# Mutating a nanobody against ribosomal protein bS18

The target is bacterial small ribosomal subunit protein bS18: MAGGRRGGRAKRRKVCYFTSNGITHIDYKDVDLLKKFVSERGKILPRRVTGTNAKYQRKLTAAIKRARQMALLPYVSGE

The starting nanobody, numbered sequentially, is: QVQLVESGGGLVQPGGSLRLSCAASGSIESSDFMGWYRQAPGKQRELVAHITSGGSTNYADSVKGRFTISRDNAKNTVYLQMNSLKPEDTAVYYCNEQRLKLNYGYGPTLEVYESWGQGTQVTVSS

Predicted complex (target, then binder):
Amino acid sequence: MAGGRRGGRAKRRKVCYFTSNGITHIDYKDVDLLKKFVSERGKILPRRVTGTNAKYQRKLTAAIKRARQMALLPYVSGE
Amino acid sequence: QVQLVESGGGLVQPGGSLRLSCAASGSIESSDFMGWYRQAPGKQRELVAHITSGGSTNYADSVKGRFTISRDNAKNTVYLQMNSLKPEDTAVYYCNEQRLKLNYGYGPTLEVYESWGQGTQVTVSS
């Protein structure tokens, strides 16, 4: 990419949703929120896609895996 | 484009209660985050409370136990019930809405789309 200002939403990749909104606890029962951090096939989205920092990526992953175990979220779909 | 209109502010005595409403121009079912922020004169805007589309809530320490956020998707409205009000709660209160969307372009990026209301004044004074 050339230097200088890029259009639109490039700077959003640097903002962790959890820290920017003061969220310190990720509830595995909040399935509608967790769904935003998984792909349409159910895979956990990586930090480069969501901007989540390492601390909250670990918490998010644990919450999603627990939600899957409790049948609140599906496991990865497709073949 | 969702427009947010706050109401319910006013003058109230210490210890009193107010209920703020945030009416959205469209459906809030897809609003991943609905929140209330406040800004007192000379201070930065701070988060007061938020509620996710799944119903999870979060509160600033200064308002825990006194304020309750709720949402009514059928009415496209978010409420902030404020009890035991203190002079320190005096501020302009703003409604905020965020939608998260995975956007594909030069690689996938989770984008945040954000809307703010114009604010409603809450004044707690004898």

Every structure and binding effect here comes from computation, not experiment.

## 1. Y113->F

Does Y113->F in the binder's CDR3 undermine the reference, the best design so far? No, predicted binding keeps pace. Tyrosine lies against target R9 and phenylalanine against K11, suggesting that the hydroxyl is dispensable. The starting design remains the reference.

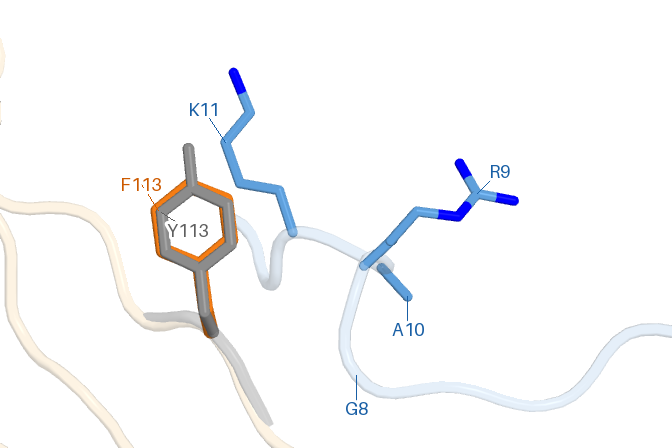
Y113->F near target R9 and K11, with the old binder overlaid on the new pose and the old side chain gray, the new orange and target residues blue. The close-ups each come from a single predicted structure, whose polar contacts are dashed; a bond that most other predictions lack is treated as absent in the text.

## 2. Q98->R and T109->S

Would Q98->R with T109->S, both in CDR3, be expected to raise or lower binding? Lower it, most likely. In the reference, Q98 hydrogen-bonds to target N21, while T109 only grazes target V49. The mutant cannot be placed reliably. Arginine may be too long to replace glutamine, but neither mutation is isolated, and neither is kept.

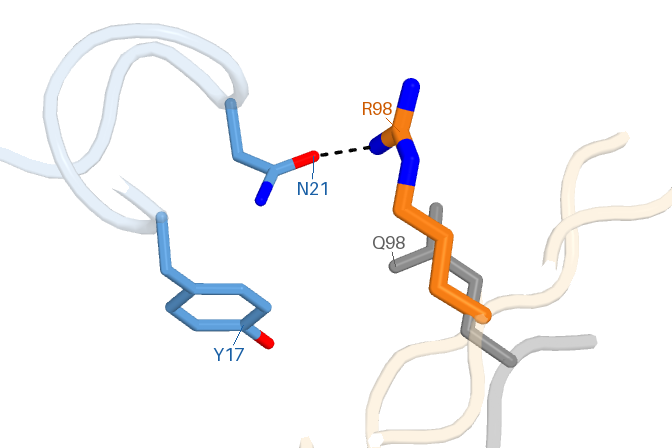
Q98->R beside target Y17 and N21.

## 3. L100->Y and L110->V

Do L100->Y and L110->V in CDR3 affect binding? They seem to: predicted binding weakens sharply. Binder L100 nestles against target Y17, K36 and F37, and L110 against F37 and T50, with backbone hydrogen bonds to K36 and V49 respectively. The mutant has no dependable pose. Tyrosine may crowd this helical patch, or valine may underfill it. Both leucines stay.

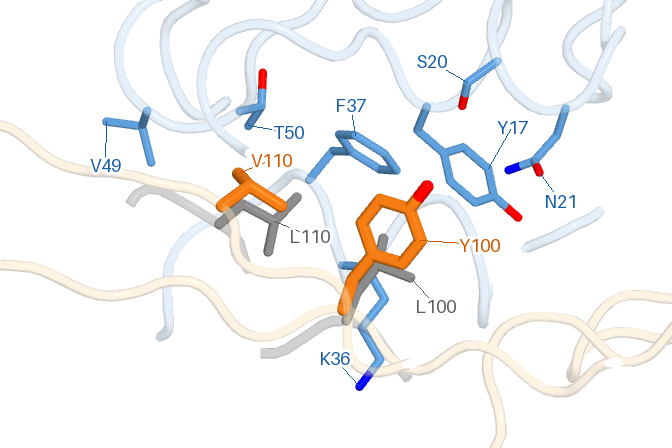
L100->Y and L110->V, overlaid on the earlier pose, near target Y17, K36, F37, V49 and T50.

## 4. Q98->L

Should Q98->L be avoided? Yes, predicted binding drops. Leucine lacks the amide that hydrogen-bonds to target N21, and the mutant's placement is uncertain. This single mutation suggests that the polar pairing matters, so Q98 stays.

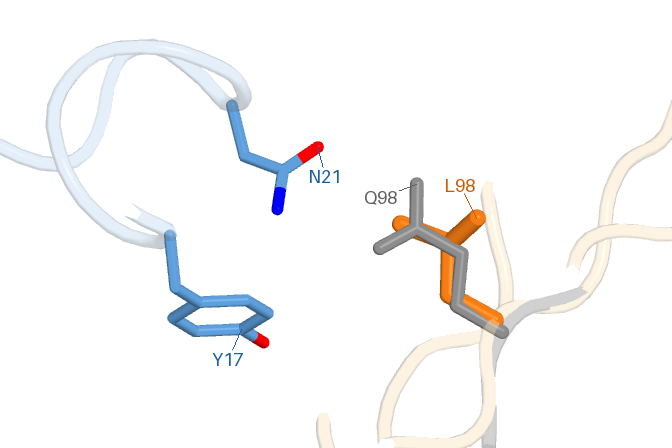
Q98->L, overlaid on the earlier pose, beside target Y17 and N21.

## 5. S56->Y and T109->V

What's the binding outcome of S56->Y in CDR2 with T109->V? A predicted improvement. Serine contacts and hydrogen-bonds to target D30, whereas tyrosine spreads across loop residues D27, K29 and D30 and hydrogen-bonds to the K29 backbone. Binder V109 merely brushes target K14 and V49. Tyrosine's broader coverage is a plausible explanation, though it is not tested alone. This mutant becomes the reference.

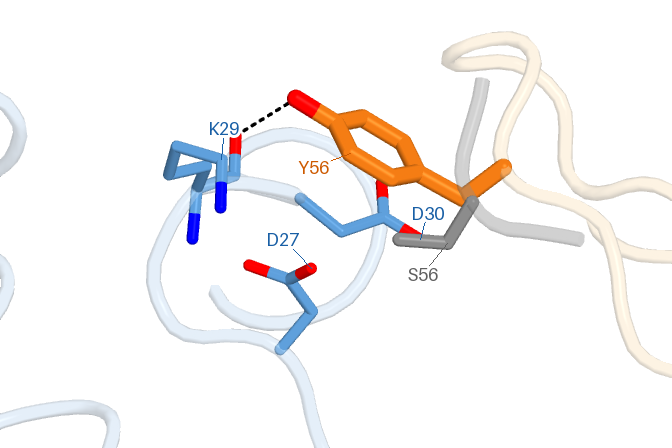
S56->Y beside target D27, K29 and D30.

## 6. S53->H and G105->D

Does S53->H in CDR2 with G105->D in CDR3 undermine the reference? No, the mutant is expected to keep pace. Histidine rests on target D32 and hydrogen-bonds to it, where serine hardly reaches. Neither residue at binder position 105 holds a lasting contact. Binder V112 also picks up target R13, yet these additions bring no clear gain, and the reference stands.

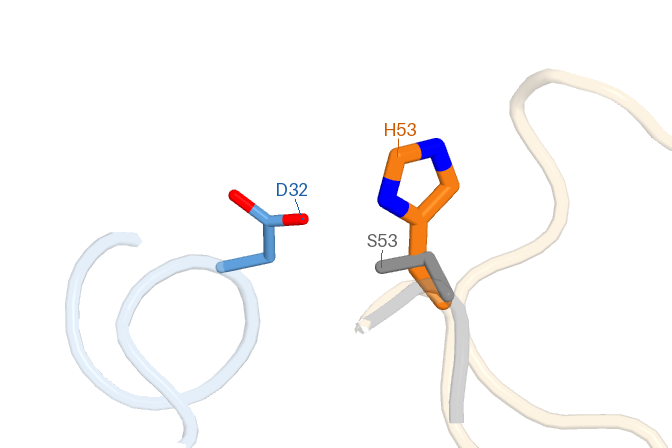
S53->H beside target D32.

## 7. Y113->L

Relative to the reference, would Y113->L be expected to raise or lower binding? Lower it, most likely. Tyrosine now lies against target K11, while leucine only skims R9, A10 and K11, and the pose shifts. Since phenylalanine is tolerated, a flat ring probably suits these long side chains better. Y113 stays.

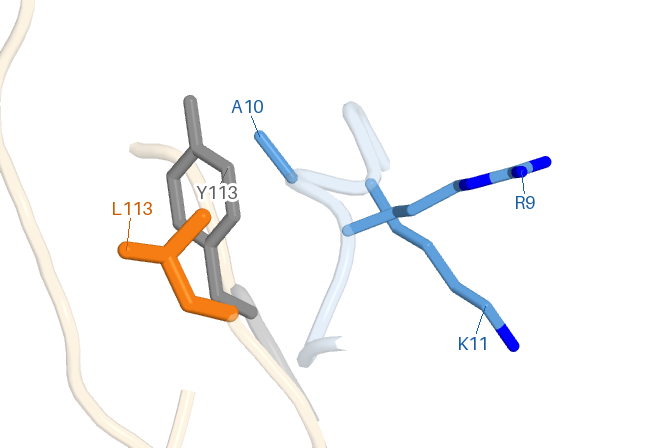
Y113->L near target R9, A10 and K11.

## 8. V109->S

Does V109->S affect how the binder holds the target? It seems to: predicted binding improves. Valine makes only glancing contact with target K14 and V49, whereas serine hydrogen-bonds to K14. Elsewhere, binder Q1 meets target G7, V2 meets R9, and E97 forms a salt bridge with R9. A small polar group appears to suit this spot, though those other contacts may share the credit. This is the new reference.

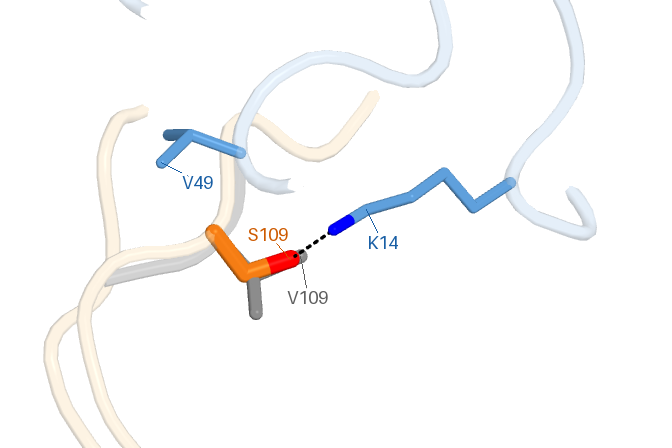
V109->S near target K14 and V49.

## 9. S53->K and L110->Y

Should S53->K with L110->Y be avoided? Yes, predicted binding drops steeply. Despite its opposite charge, lysine engages target D32 no better than serine. Tyrosine contacts target F37, V49 and T50 but loses leucine's backbone hydrogen bond to V49. The recently gained Q1, V2 and E97 contacts vanish too, although others appear. The larger ring may displace CDR3, but the mutations cannot be separated. Neither is kept.

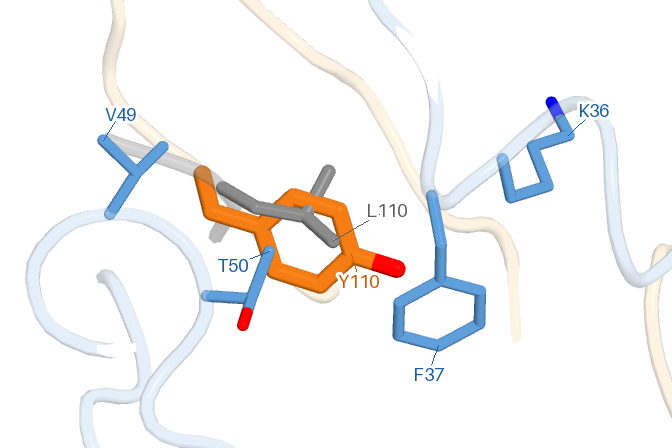
L110->Y near target K36, F37, V49 and T50.

## 10. E97->D

What's the binding outcome of E97->D in CDR3? A predicted reduction. Glutamate forms a salt bridge with target R9, which the shorter aspartate scarcely reaches. Binder V2 and R99 also let go of R9, and Q1 of G7. The charge is unchanged, so length probably matters. E97 stays.

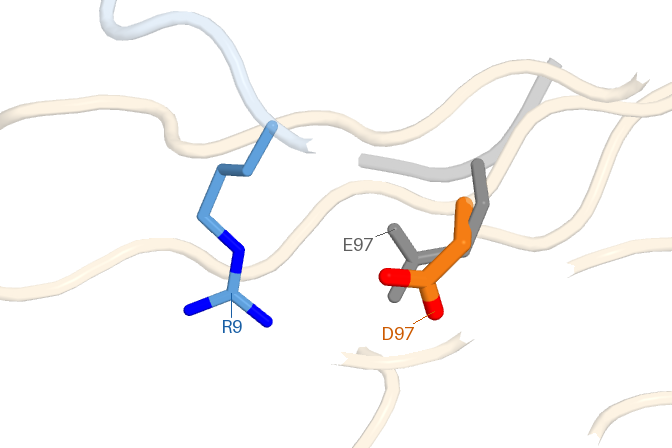
E97->D beside target R9.

## 11. D32->L

Does D32->L in the binder's CDR1 undermine what the reference does well? Yes, according to the prediction. Leucine sits against the target's D32, L33 and K36 but cannot keep aspartate's salt bridge to K36. Hydrogen bonds from binder Q98 to target R12 and from L100 to K36 also go, though S53 gains one. Nonpolar contact seems a poor substitute for charge pairing here, and aspartate stays.

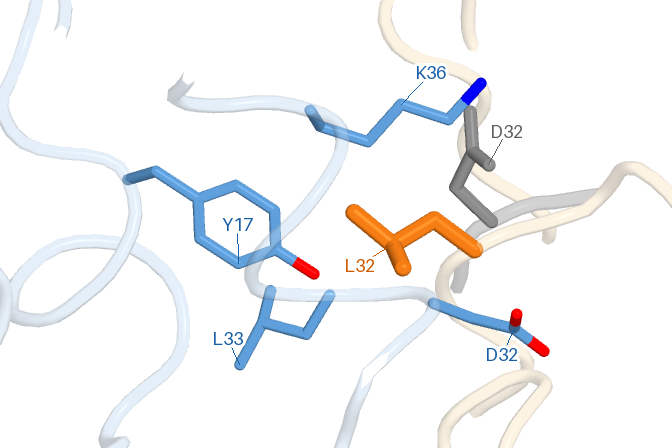
Binder D32->L near target Y17, D32, L33 and K36.

## 12. R99->Q and V112->D

Would R99->Q with V112->D, both in CDR3, be predicted to raise or lower binding? Lower it greatly, most likely. Binder R99 touches target R9 despite their like charges, and V112 lies against target R12, pairing with it backbone to backbone. The mutant yields no trustworthy pose. Aspartate favors strands less than valine does, which could outweigh any relief of repulsion, but the cause is unresolved. Neither mutation is kept.

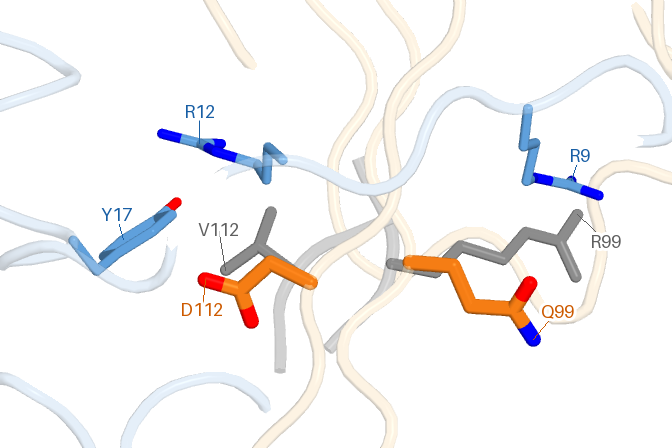
R99->Q and V112->D near target R9, R12 and Y17.

## 13. L100->E and Y113->Q

Do L100->E and Y113->Q affect binding? They seem to: predicted binding weakens severely. The mutant, whose position is uncertain, puts a charge where leucine meets target Y17, K36 and F37, and removes the ring lying on target R9 and K11. Either change could be costly, so the reference stands.

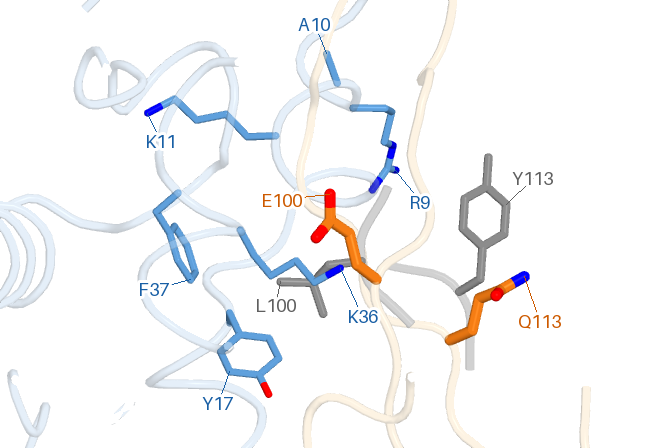
L100->E and Y113->Q near target R9, K11, Y17, K36 and F37.

## 14. N58->I

Should N58->I in CDR2 be avoided? Yes, binding is expected to drop. Asparagine lightly touches target G22, I23 and T24, and isoleucine only brushes D30. Binder F33 loses target N21, H50 loses I23, and T52 loses its hydrogen bond to D30, while new contacts form nearby. N58 may help position its neighbors, which its own faint contacts would not reveal. It stays.

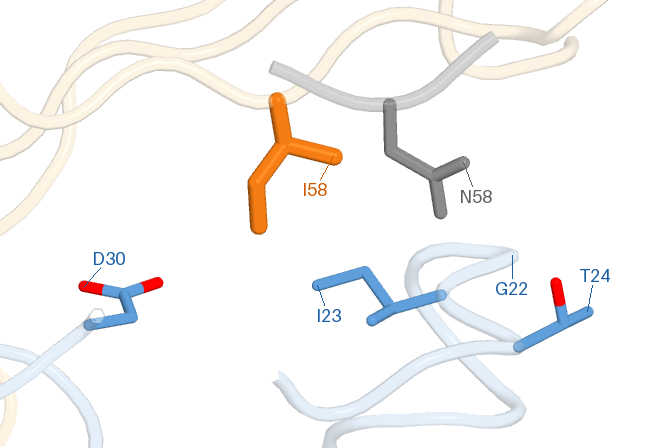
N58->I near target G22, I23, T24 and D30.

## 15. G54->S and Q98->L

What's the binding outcome of G54->S in CDR2 with Q98->L? A large predicted reduction. Serine hydrogen-bonds to target D32, which glycine only grazes, but leucine gives up glutamine's hydrogen bonds to target R12 and N21. Binder F33 also leaves N21, and Y56 loses its bond to target K29. Q98->L hurts on its own in mutant 4, so it probably contributes, while serine's share is unknown. Neither is kept.

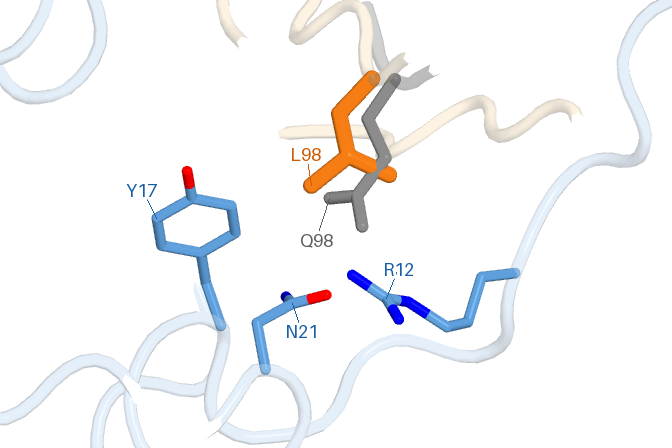
Q98->L near target R12, Y17 and N21.

## 16. S53->H and V112->I

Does S53->H with V112->I undermine the reference? No, it is predicted to build on it. Histidine again hydrogen-bonds to target D32, which serine hardly touches. Isoleucine preserves valine's backbone pairing with target R12 but leans on Y17 instead. Binder E111 gains a salt bridge to target R13, although V2 leaves R9 and the Q98 bond to R12 and S109 bond to K14 disappear. Histidine brings no clear gain in mutant 6, hinting at a role for isoleucine, but the accompanying mutations differ. Both are kept.

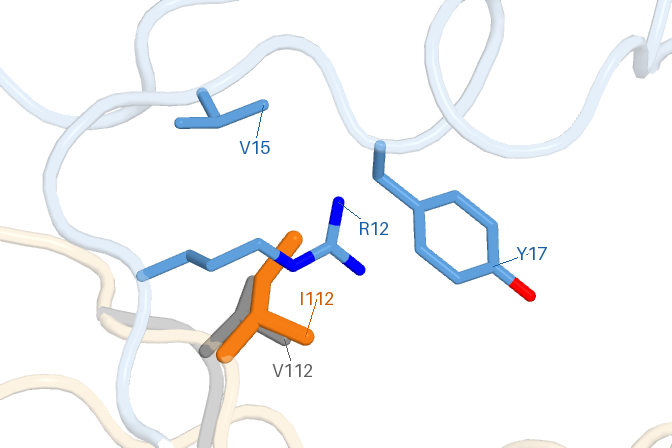
V112->I near target R12, V15 and Y17.

## The resulting design

Mutant 16 is the best overall, with a confidently modelled interface and far better predicted binding than the start. It carries S53->H, S56->Y, T109->S and V112->I.

Its sequence is: QVQLVESGGGLVQPGGSLRLSCAASGSIESSDFMGWYRQAPGKQRELVAHITHGGYTNYADSVKGRFTISRDNAKNTVYLQMNSLKPEDTAVYYCNEQRLKLNYGYGPSLEIYESWGQGTQVTVSS

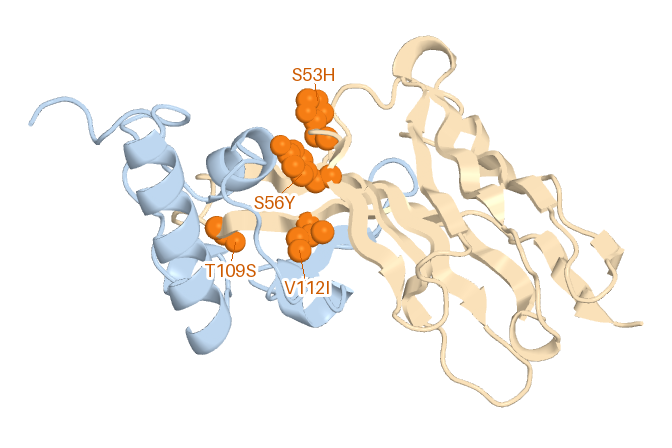
The final complex, with the target pale blue, the binder pale orange and side chains that differ from the start as orange spheres.

## What bS18 wants from a binder

The predictions favor a CDR3 that combines nonpolar packing with backbone pairing. Binder L100 and L110 cover the patch around target F37, while I112 and E114 hydrogen-bond along the target strand at R12 and A10. Position 113 appears to need an aromatic ring, and 109 does better with serine than valine.

Basic target residues favor acidic partners that can reach them: binder E97 for R9, D32 for K36, E111 for K11 and R13, and E114 for R12, though the last two binder positions are untested. Glutamine at 98 suits target N21. In CDR2, the favored design places Y56 over the target's D27 to D30 loop and H53 against its D32, and retains N58.

The predictions argue against shortening E97, removing the ring at 113, or making binder D32, N58 or Q98 nonpolar. Replacing L100 or L110, or putting aspartate at 112, also looks risky, although those mutations are only seen in pairs.